An arginine sits at the heart of our site on shikimate kinase from Nocardioides psychrotolerans, close to a glycine-rich loop of the kind kinases use to hold phosphate groups.

Here is the target: MVLIGTMGVGKSSVAAALAGLLTTRGIPHARLDLDDVRRAWPAPADDPFHFALTTQNLSCLSTSFVRSGAEPLVLAGVIETRSGLATFSAAIDMPLTVCRLTASPDVLRRRLTARHLDDDEALRWHLARAPELDRILDAALLEACSVDVSTSTVSAAARDVARVVGWLQHPAC

And here is our starting minibinder, 81 residues long: GLSPENRRLIAILDGLLDIIADIQAIYDDDGYYPPGSPYQQAAAAAGGPLPPERSPRQQAIKAILDELRRQVEALRDRVRQ

Structure prediction before any mutation:
Amino acid sequence: MVLIGTMGVGKSSVAAALAGLLTTRGIPHARLDLDDVRRAWPAPADDPFHFALTTQNLSCLSTSFVRSGAEPLVLAGVIETRSGLATFSAAIDMPLTVCRLTASPDVLRRRLTARHLDDDEALRWHLARAPELDRILDAALLEACSVDVSTSTVSAAARDVARVVGWLQHPAC
Amino acid sequence: GLSPENRRLIAILDGLLDIIADIQAIYDDDGYYPPGSPYQQAAAAAGGPLPPERSPRQQAIKAILDELRRQVEALRDRVRQ
């Protein structure tokens, strides 16, 4: 599965908490942040975000994780287009369930202000970009499900994600 | 089984871990650097490798939170034994 959302929603923290739930339940898994697999310089002029490198590394790493016994893969990152999602899904050679994290504009503003307290230019940029990316994700409609984290703890948000994607549904009776 | 006192202590430690995780989410690495971001503009202008994603302040806060979380988890694990 992949957690998506705009800047400030806490994708990596929720992904880490979700992986912790899988650990507690004894479910073999792997977790990967999409940005961890594209930190290379220089980027090609026609591929400034290393989309091709990300795709290649996803293919290699997912194969390695599955060979080590991982059952679910917990991905976190930004995917802006359906064609990008289809390419990543094909590279992993399994369906990706997309779960979007959302938060109110006020929560996003407060988090970004706290993060960038010492850098006014970075703060202004992030305060402008976060709603723009949120609108891009609204229009793209990539998600199968969504979780609003505006008033949730990270732990509660992770439990909600696990519930809506069906990872905690274990009817014993 | 855990004693009633140890069950209560574990619940308190779990509450602390939730608070730590909520603070960590503020300094979460979103990891996305689109064209026009200050990070990408600085890297392009320098013509060199990407600069660090976190300021010295953000890195110090992250390091403190990571260590605090680790120590609270270790204490909780010890209480379960």
């Amino acid at each position: 599965m992949v957690l998506i959302g705009t800047m400030g929603v806490g994708k990596s923290s929720v992904a880490a908490a979700l992986a912790g739930l899988l650990t507690t339940r004894g479910i073999p898994h792997a977790r990967l942040d999409l940005d961890d697999v594209r930190r290379a310089w220089p980027a090609p002029a026609d591929d400034p975000f290393h989309f091709a490198l990300t795709t290649q590394n996803l293919s290699c790493l997912s194969t390695s994780f599955v060979r080590s016994g991982a059952e679910p893969l917990v991905l976190a990152g930004v995917i802006e287009t359906r064609s990008g999602l289809a390419t990543f899904s094909a590279a992993i050679d399994m369906p990706l369930t997309v779960c979007r994290l959302t938060a109110s504009p006020d929560v996003l503003r407060r988090r970004l202000t706290a993060r960038h307290l010492d850098d006014d230019e970075a703060l202004r940029w992030h305060l402008a970009r976060a709603p723009e990316l949120d609108r891009i994700l609204d229009a793209a409609l990539l998600e199968a499900c969504s979780v609003d984290v505006s008033t949730s703890t990270v732990s509660a948000a992770a439990r909600d994600v696990a519930r809506v994607v069906g990872w905690l549904q274990h009817p014993a009776c | 089984g855990l004693s009633p006192e140890n069950r209560r202590l574990i619940a308190i430690l779990d509450g602390l871990l939730d608070i730590i995780a909520d603070i960590q989410a503020i300094y979460d690495d979103d990891g996305y650097y689109p064209p026009g971001s200050p990070y990408q503009q600085a890297a392009a202008a320098a013509g060199g490798p990407l600069p660090p994603e976190r300021s010295p302040r953000q890195q110090a806060i992250k390091a403190i939170l990571d260590e605090l979380r680790r120590q609270v988890e270790a204490l909780r694990d010890r209480v379960r034994q």

Nobody has measured binding here; every structure and outcome is a computed prediction.

That arginine is the target's Arg115. The binder meets it with the end of helix 1, the start of helix 3, and a loop carrying Asp28 and Asp30. We make each mutant from the best design so far, the baseline, and carry its changes forward only if it does better.

Variant D28E/G31T is predicted to behave much like the baseline. Glu28 keeps the aspartate's hydrogen bonds to the target's backbone at Lys11, Ser12 and Ser13, so either acid seems to fit. Thr31 trades a backbone bond with target Asp35 for contacts with Met7, Trp125 and His126.

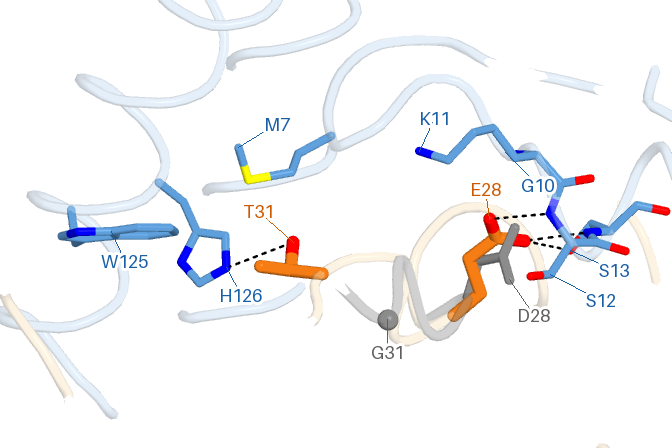
D28E/G31T near target Lys11, Ser13 and His126, with old side chains gray, new ones orange and target residues blue. Only one of the repeated predictions is pictured each time, with dashes for its possible hydrogen bonds; the discussion ignores those that don't recur across predictions.

Carrying D22E/Y33E/Q58L, the binder is impaired in predicted binding. Asp22 and Gln58 had hydrogen bonded to the target's backbone at Val154 and Arg115, while Tyr33 only grazed the surface. Leucine cannot supply glutamine's side-chain bond, but the mutant has no reliable placement, so the cause stays open.

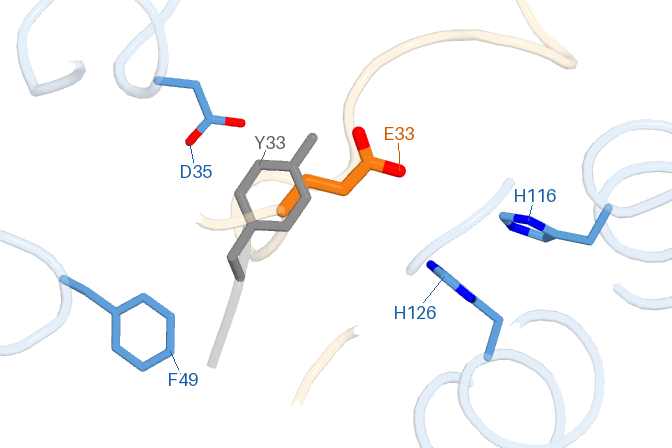
Y33E with target Asp35 and Phe49.

For A21L/S37R/G47A, predicted affinity is essentially unaltered. Leu21 reaches target Ala17 as well as Val154, Arg37 loses the serine's contact with target Trp125, and position 47 stays clear. The binder shifts, bringing its Asp29 near the target's acidic Asp35 and Asp36. Gains and losses may cancel.

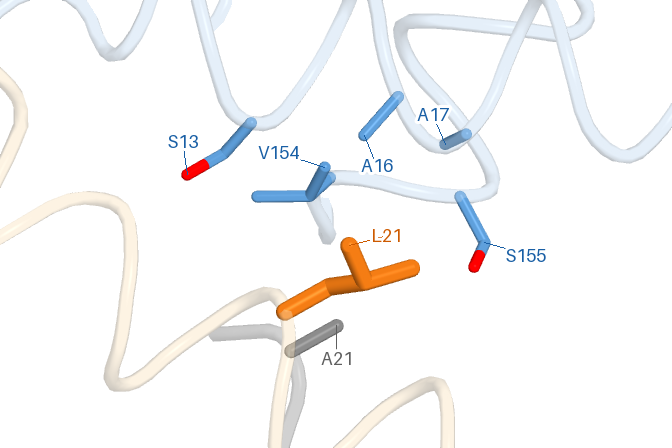
A21L with target Ala17 and Val154.

If the binder undergoes Y33H/P38D/Q58W, we expect the complex to form about as readily. Trp58 replaces a hydrogen bond with packing against target Arg115 and His116, while His33 and Asp38 find no lasting partner. The new packing perhaps offsets the bonds to target Asp118 that vanish as the binder moves.

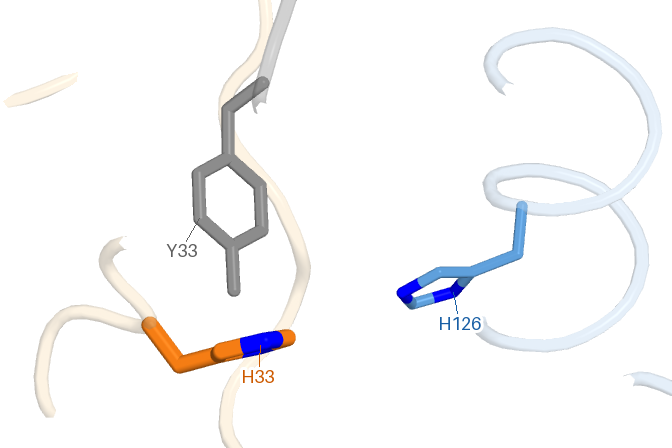
Y33H with target His126, the old binder laid onto the new pose.

Variant I26L/Y32V/R57L is modelled as a compromised binder. In a shifted pose, Leu26 lets go of target Ala114 and Arg115, and Val32 loses the tyrosine's hold on target Val78 and Glu80. Leu57 still touches target Asp118 but has no charge for a salt bridge. Any of these losses could matter.

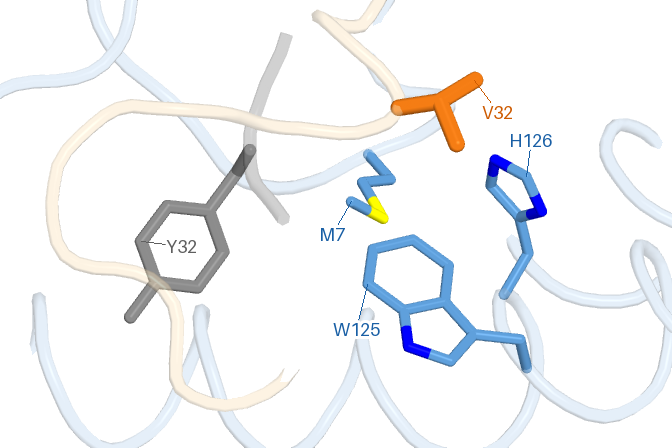
Y32V with target Met7, Trp125 and His126, the old binder laid onto the new pose.

With I26F/D30E, predicted binding falls far below the baseline, and no dependable pose emerges. Ile26 had rested against target Arg111, Ala114 and Arg115, while Asp30 linked the target's Gly8 backbone to Arg115. Glutamate keeps the charge, so its length, or phenylalanine's bulk, may be the trouble.

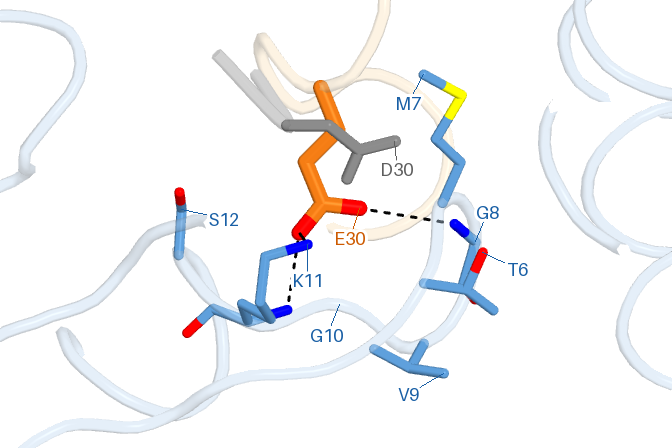
D30E with target Met7, Gly8 and Lys11.

For A21P/D30Y, computed affinity is severely compromised, and the binder's position becomes uncertain. Tyrosine removes the charge that paired with target Arg115. Proline may also distort helix 1 where alanine lay against target Val154.

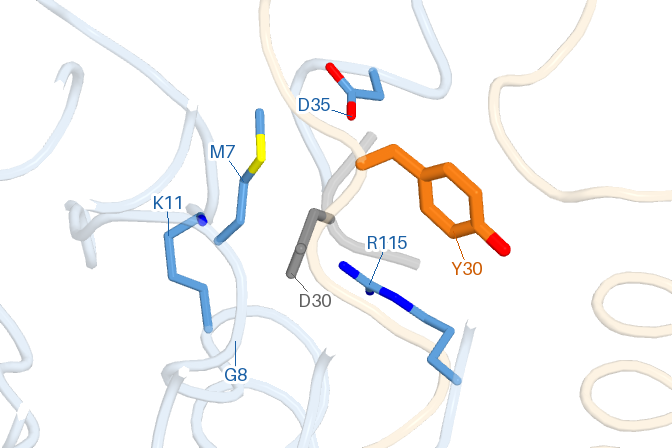
D30Y with target Gly8, Lys11 and Arg115.

If we make I26F/Y27E/G48A, the complex is predicted to form far less readily. Ile26 and Tyr27 had both leaned on target Arg115, and Gly48 made a backbone bond to target Trp41. Disturbed packing around the arginine is plausible, though we have no trustworthy pose to confirm it.

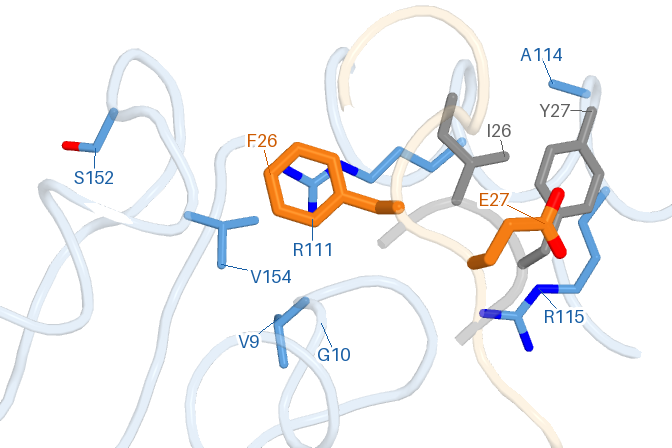
I26F/Y27E with target Arg111, Ala114 and Arg115, the mutant laid onto the earlier pose.

Variant D18L/A21H/Y32L is predicted to be a much poorer binder, with no settled placement. Asp18 had only brushed target Ser155. Histidine may crowd target Val154, and Leu32 lacks the hydroxyl to bond with target Glu80, but we cannot separate these effects.

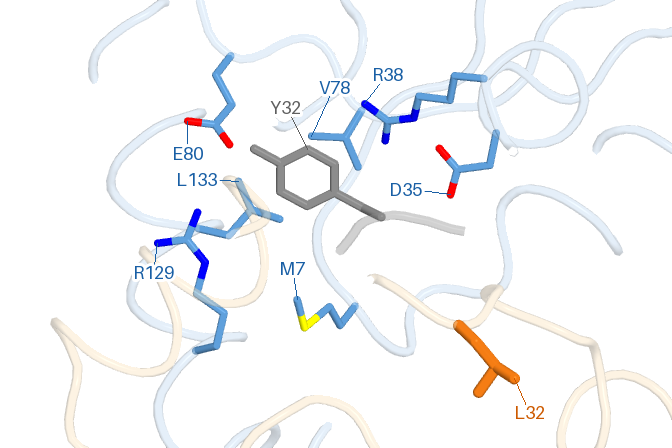
Y32L with target Val78 and Glu80, the mutant laid onto the earlier pose.

Carrying D28E/Y39S, the binder improves in predicted binding and becomes our baseline. Glu28 holds the target's glycine-rich loop as aspartate did, its carboxylate plausibly standing in for phosphate. Where Tyr39 had no stable partner, the small, polar Ser39 hydrogen bonds to target Glu80 and Arg129. Those bonds are suggestive, although neither change is tested alone.

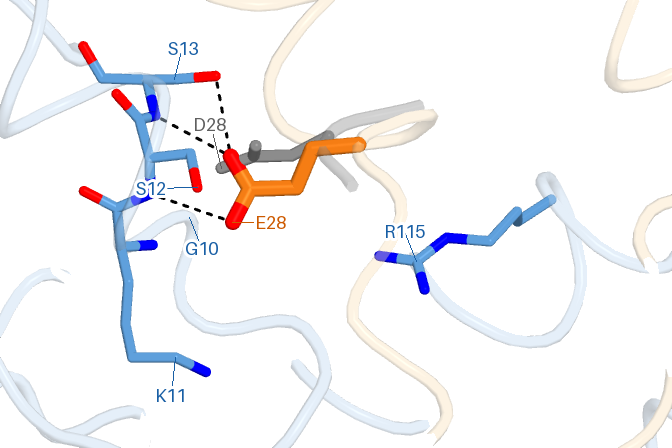
D28E with target Gly10 through Ser13 and Arg115.

For G31Y/P34A/R57K, predicted affinity is compromised. Tyr31 engages target Arg39, and Ala34 gains a backbone bond to target Glu80 as the binder's Ser39 loses one. Lys57, though still positive, loses arginine's salt bridge to target Asp118 and its bond to the Arg115 backbone, which may outweigh the gains.

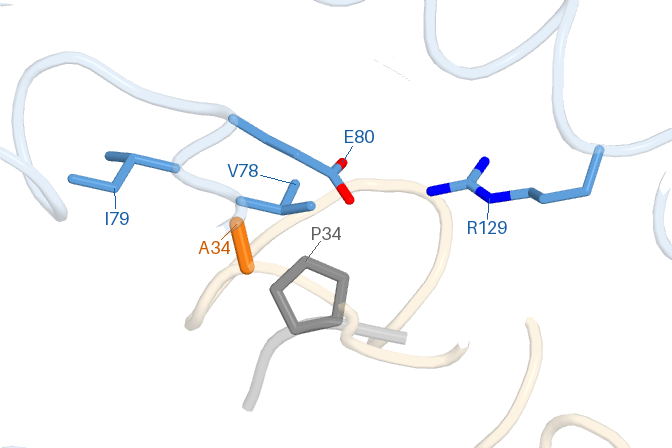
P34A with target Val78, Ile79 and Glu80.

If the binder undergoes Y32G/P34A/A44V, the complex is expected to form more readily, so this is the new baseline. Gly32 gives up tyrosine's packing on target Asp35 and Val78 for a backbone bond to Arg129. Ala34, which has the amide hydrogen proline lacks, again bonds to target Glu80, and Val44 newly reaches target Phe49. Valine and leucine at 32 appeared in poorer mutants, so glycine may offer flexibility that those smaller substitutes for tyrosine do not.

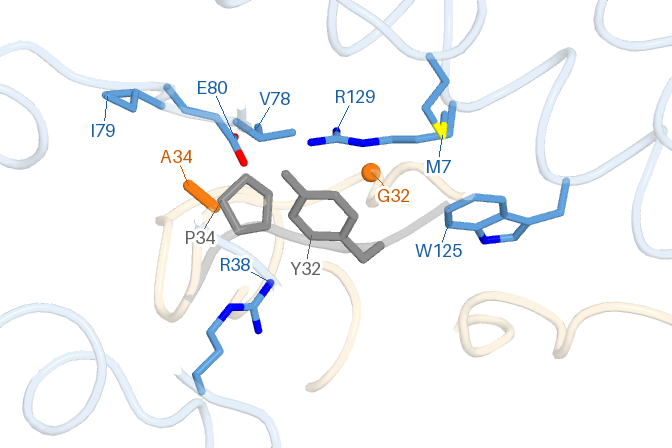
Y32G/P34A with target Val78, Glu80 and Arg129.

Variant Q40M/Q59R is computed to be roughly equivalent to the baseline. Met40 extends glutamine's contact with target Phe49 to Trp125 and Arg129, while position 59 stays off the interface. The contacts don't explain why the extra packing brings no gain.

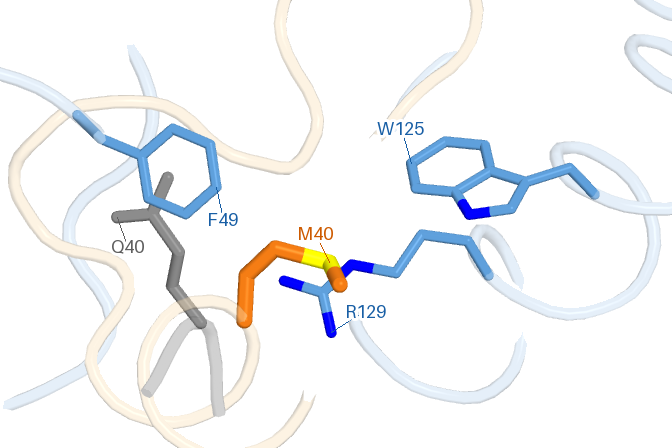
Q40M with target Phe49, Trp125 and Arg129.

Carrying L9I/G31T/Q40M, the binder improves in modelled binding, and we keep all three changes. Ile9, like leucine, makes no lasting target contact. Thr31 retains glycine's backbone bond and adds hydrogen bonds to target Asp35 and Arg38, while flexible Met40 again spreads across Phe49, Trp125 and Arg129. G31T and Q40M each appeared in a neutral mutant, so context seems to matter.

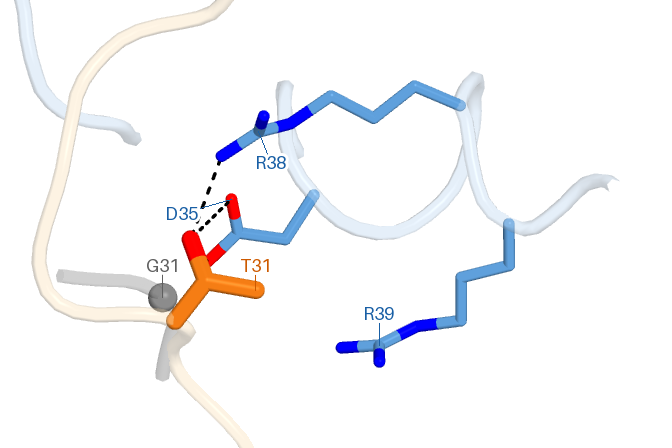
G31T with target Asp35, Arg38 and Arg39.

For E28Y/G36M, predicted affinity drops sharply, leaving no credible pose. Tyrosine probably suits the target's phosphate-binding loop poorly compared with glutamate. Methionine may also crowd the spot where Gly36 bonded, backbone to backbone, with target Phe49.

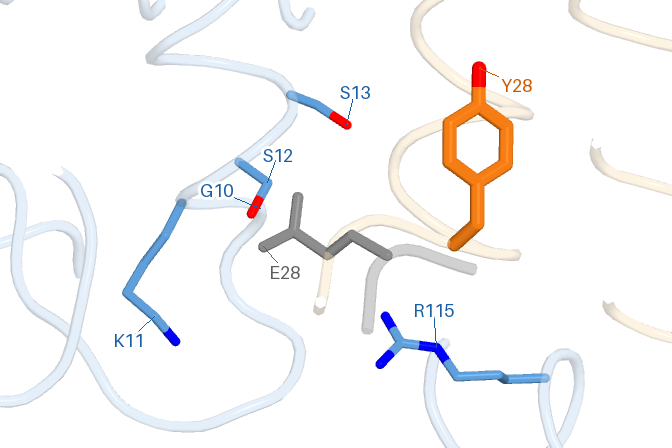
E28Y with target Gly10 through Ser13 and Arg115.

If we make D30E/P38K, the complex is predicted to form far less readily, and its geometry is unresolved. Asp30 had paired with target Lys11 and Arg115, whereas Pro38 only skimmed Glu80 and Thr81. Suspicion again falls on the longer acid, without proof.

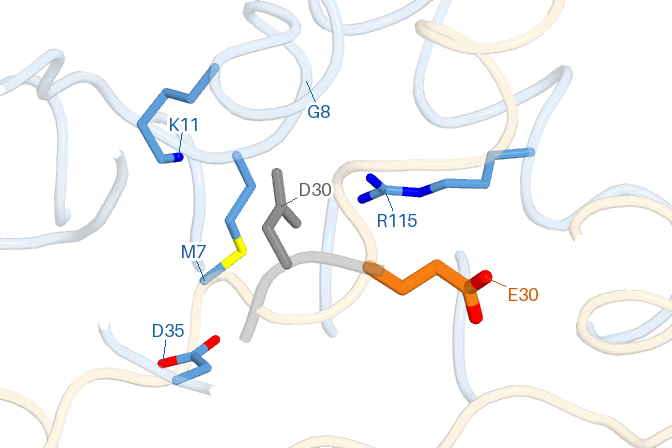
D30E with target Met7, Lys11 and Arg115.

Our best design, then, is D28E/Y39S followed by Y32G/P34A/A44V and L9I/G31T/Q40M. It is predicted to bind far better than the start, with a confidently modelled interface.

Here is its sequence: GLSPENRRIIAILDGLLDIIADIQAIYEDDTGYAPGSPSMQAAVAAGGPLPPERSPRQQAIKAILDELRRQVEALRDRVRQ

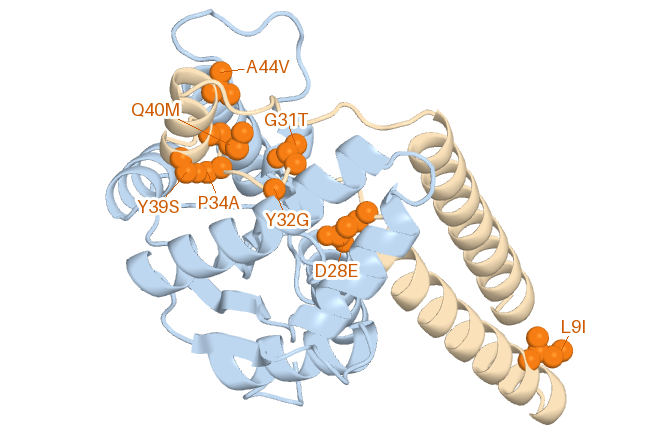
The final complex, target pale blue and binder pale orange, with side chains that differ from the start as orange spheres.

So what does this target want? The predictions favor acids at binder positions 28 and 30, facing the glycine-rich loop and Arg115: either acid at 28, but aspartate at 30. They favor keeping the binder's Ile26 and Tyr27 beside that arginine, and Arg57 against target Asp118.

Further along the binder, they favor small residues that hydrogen bond through side chain or backbone, namely Thr31, Gly32, Ala34, Gly36 and Ser39, together with a hydrophobic Met40 against target Phe49 and Trp125. They argue against tyrosine in place of either acid, phenylalanine at 26, and replacing Arg57. Since every mutant combines changes, each of these preferences remains an inference.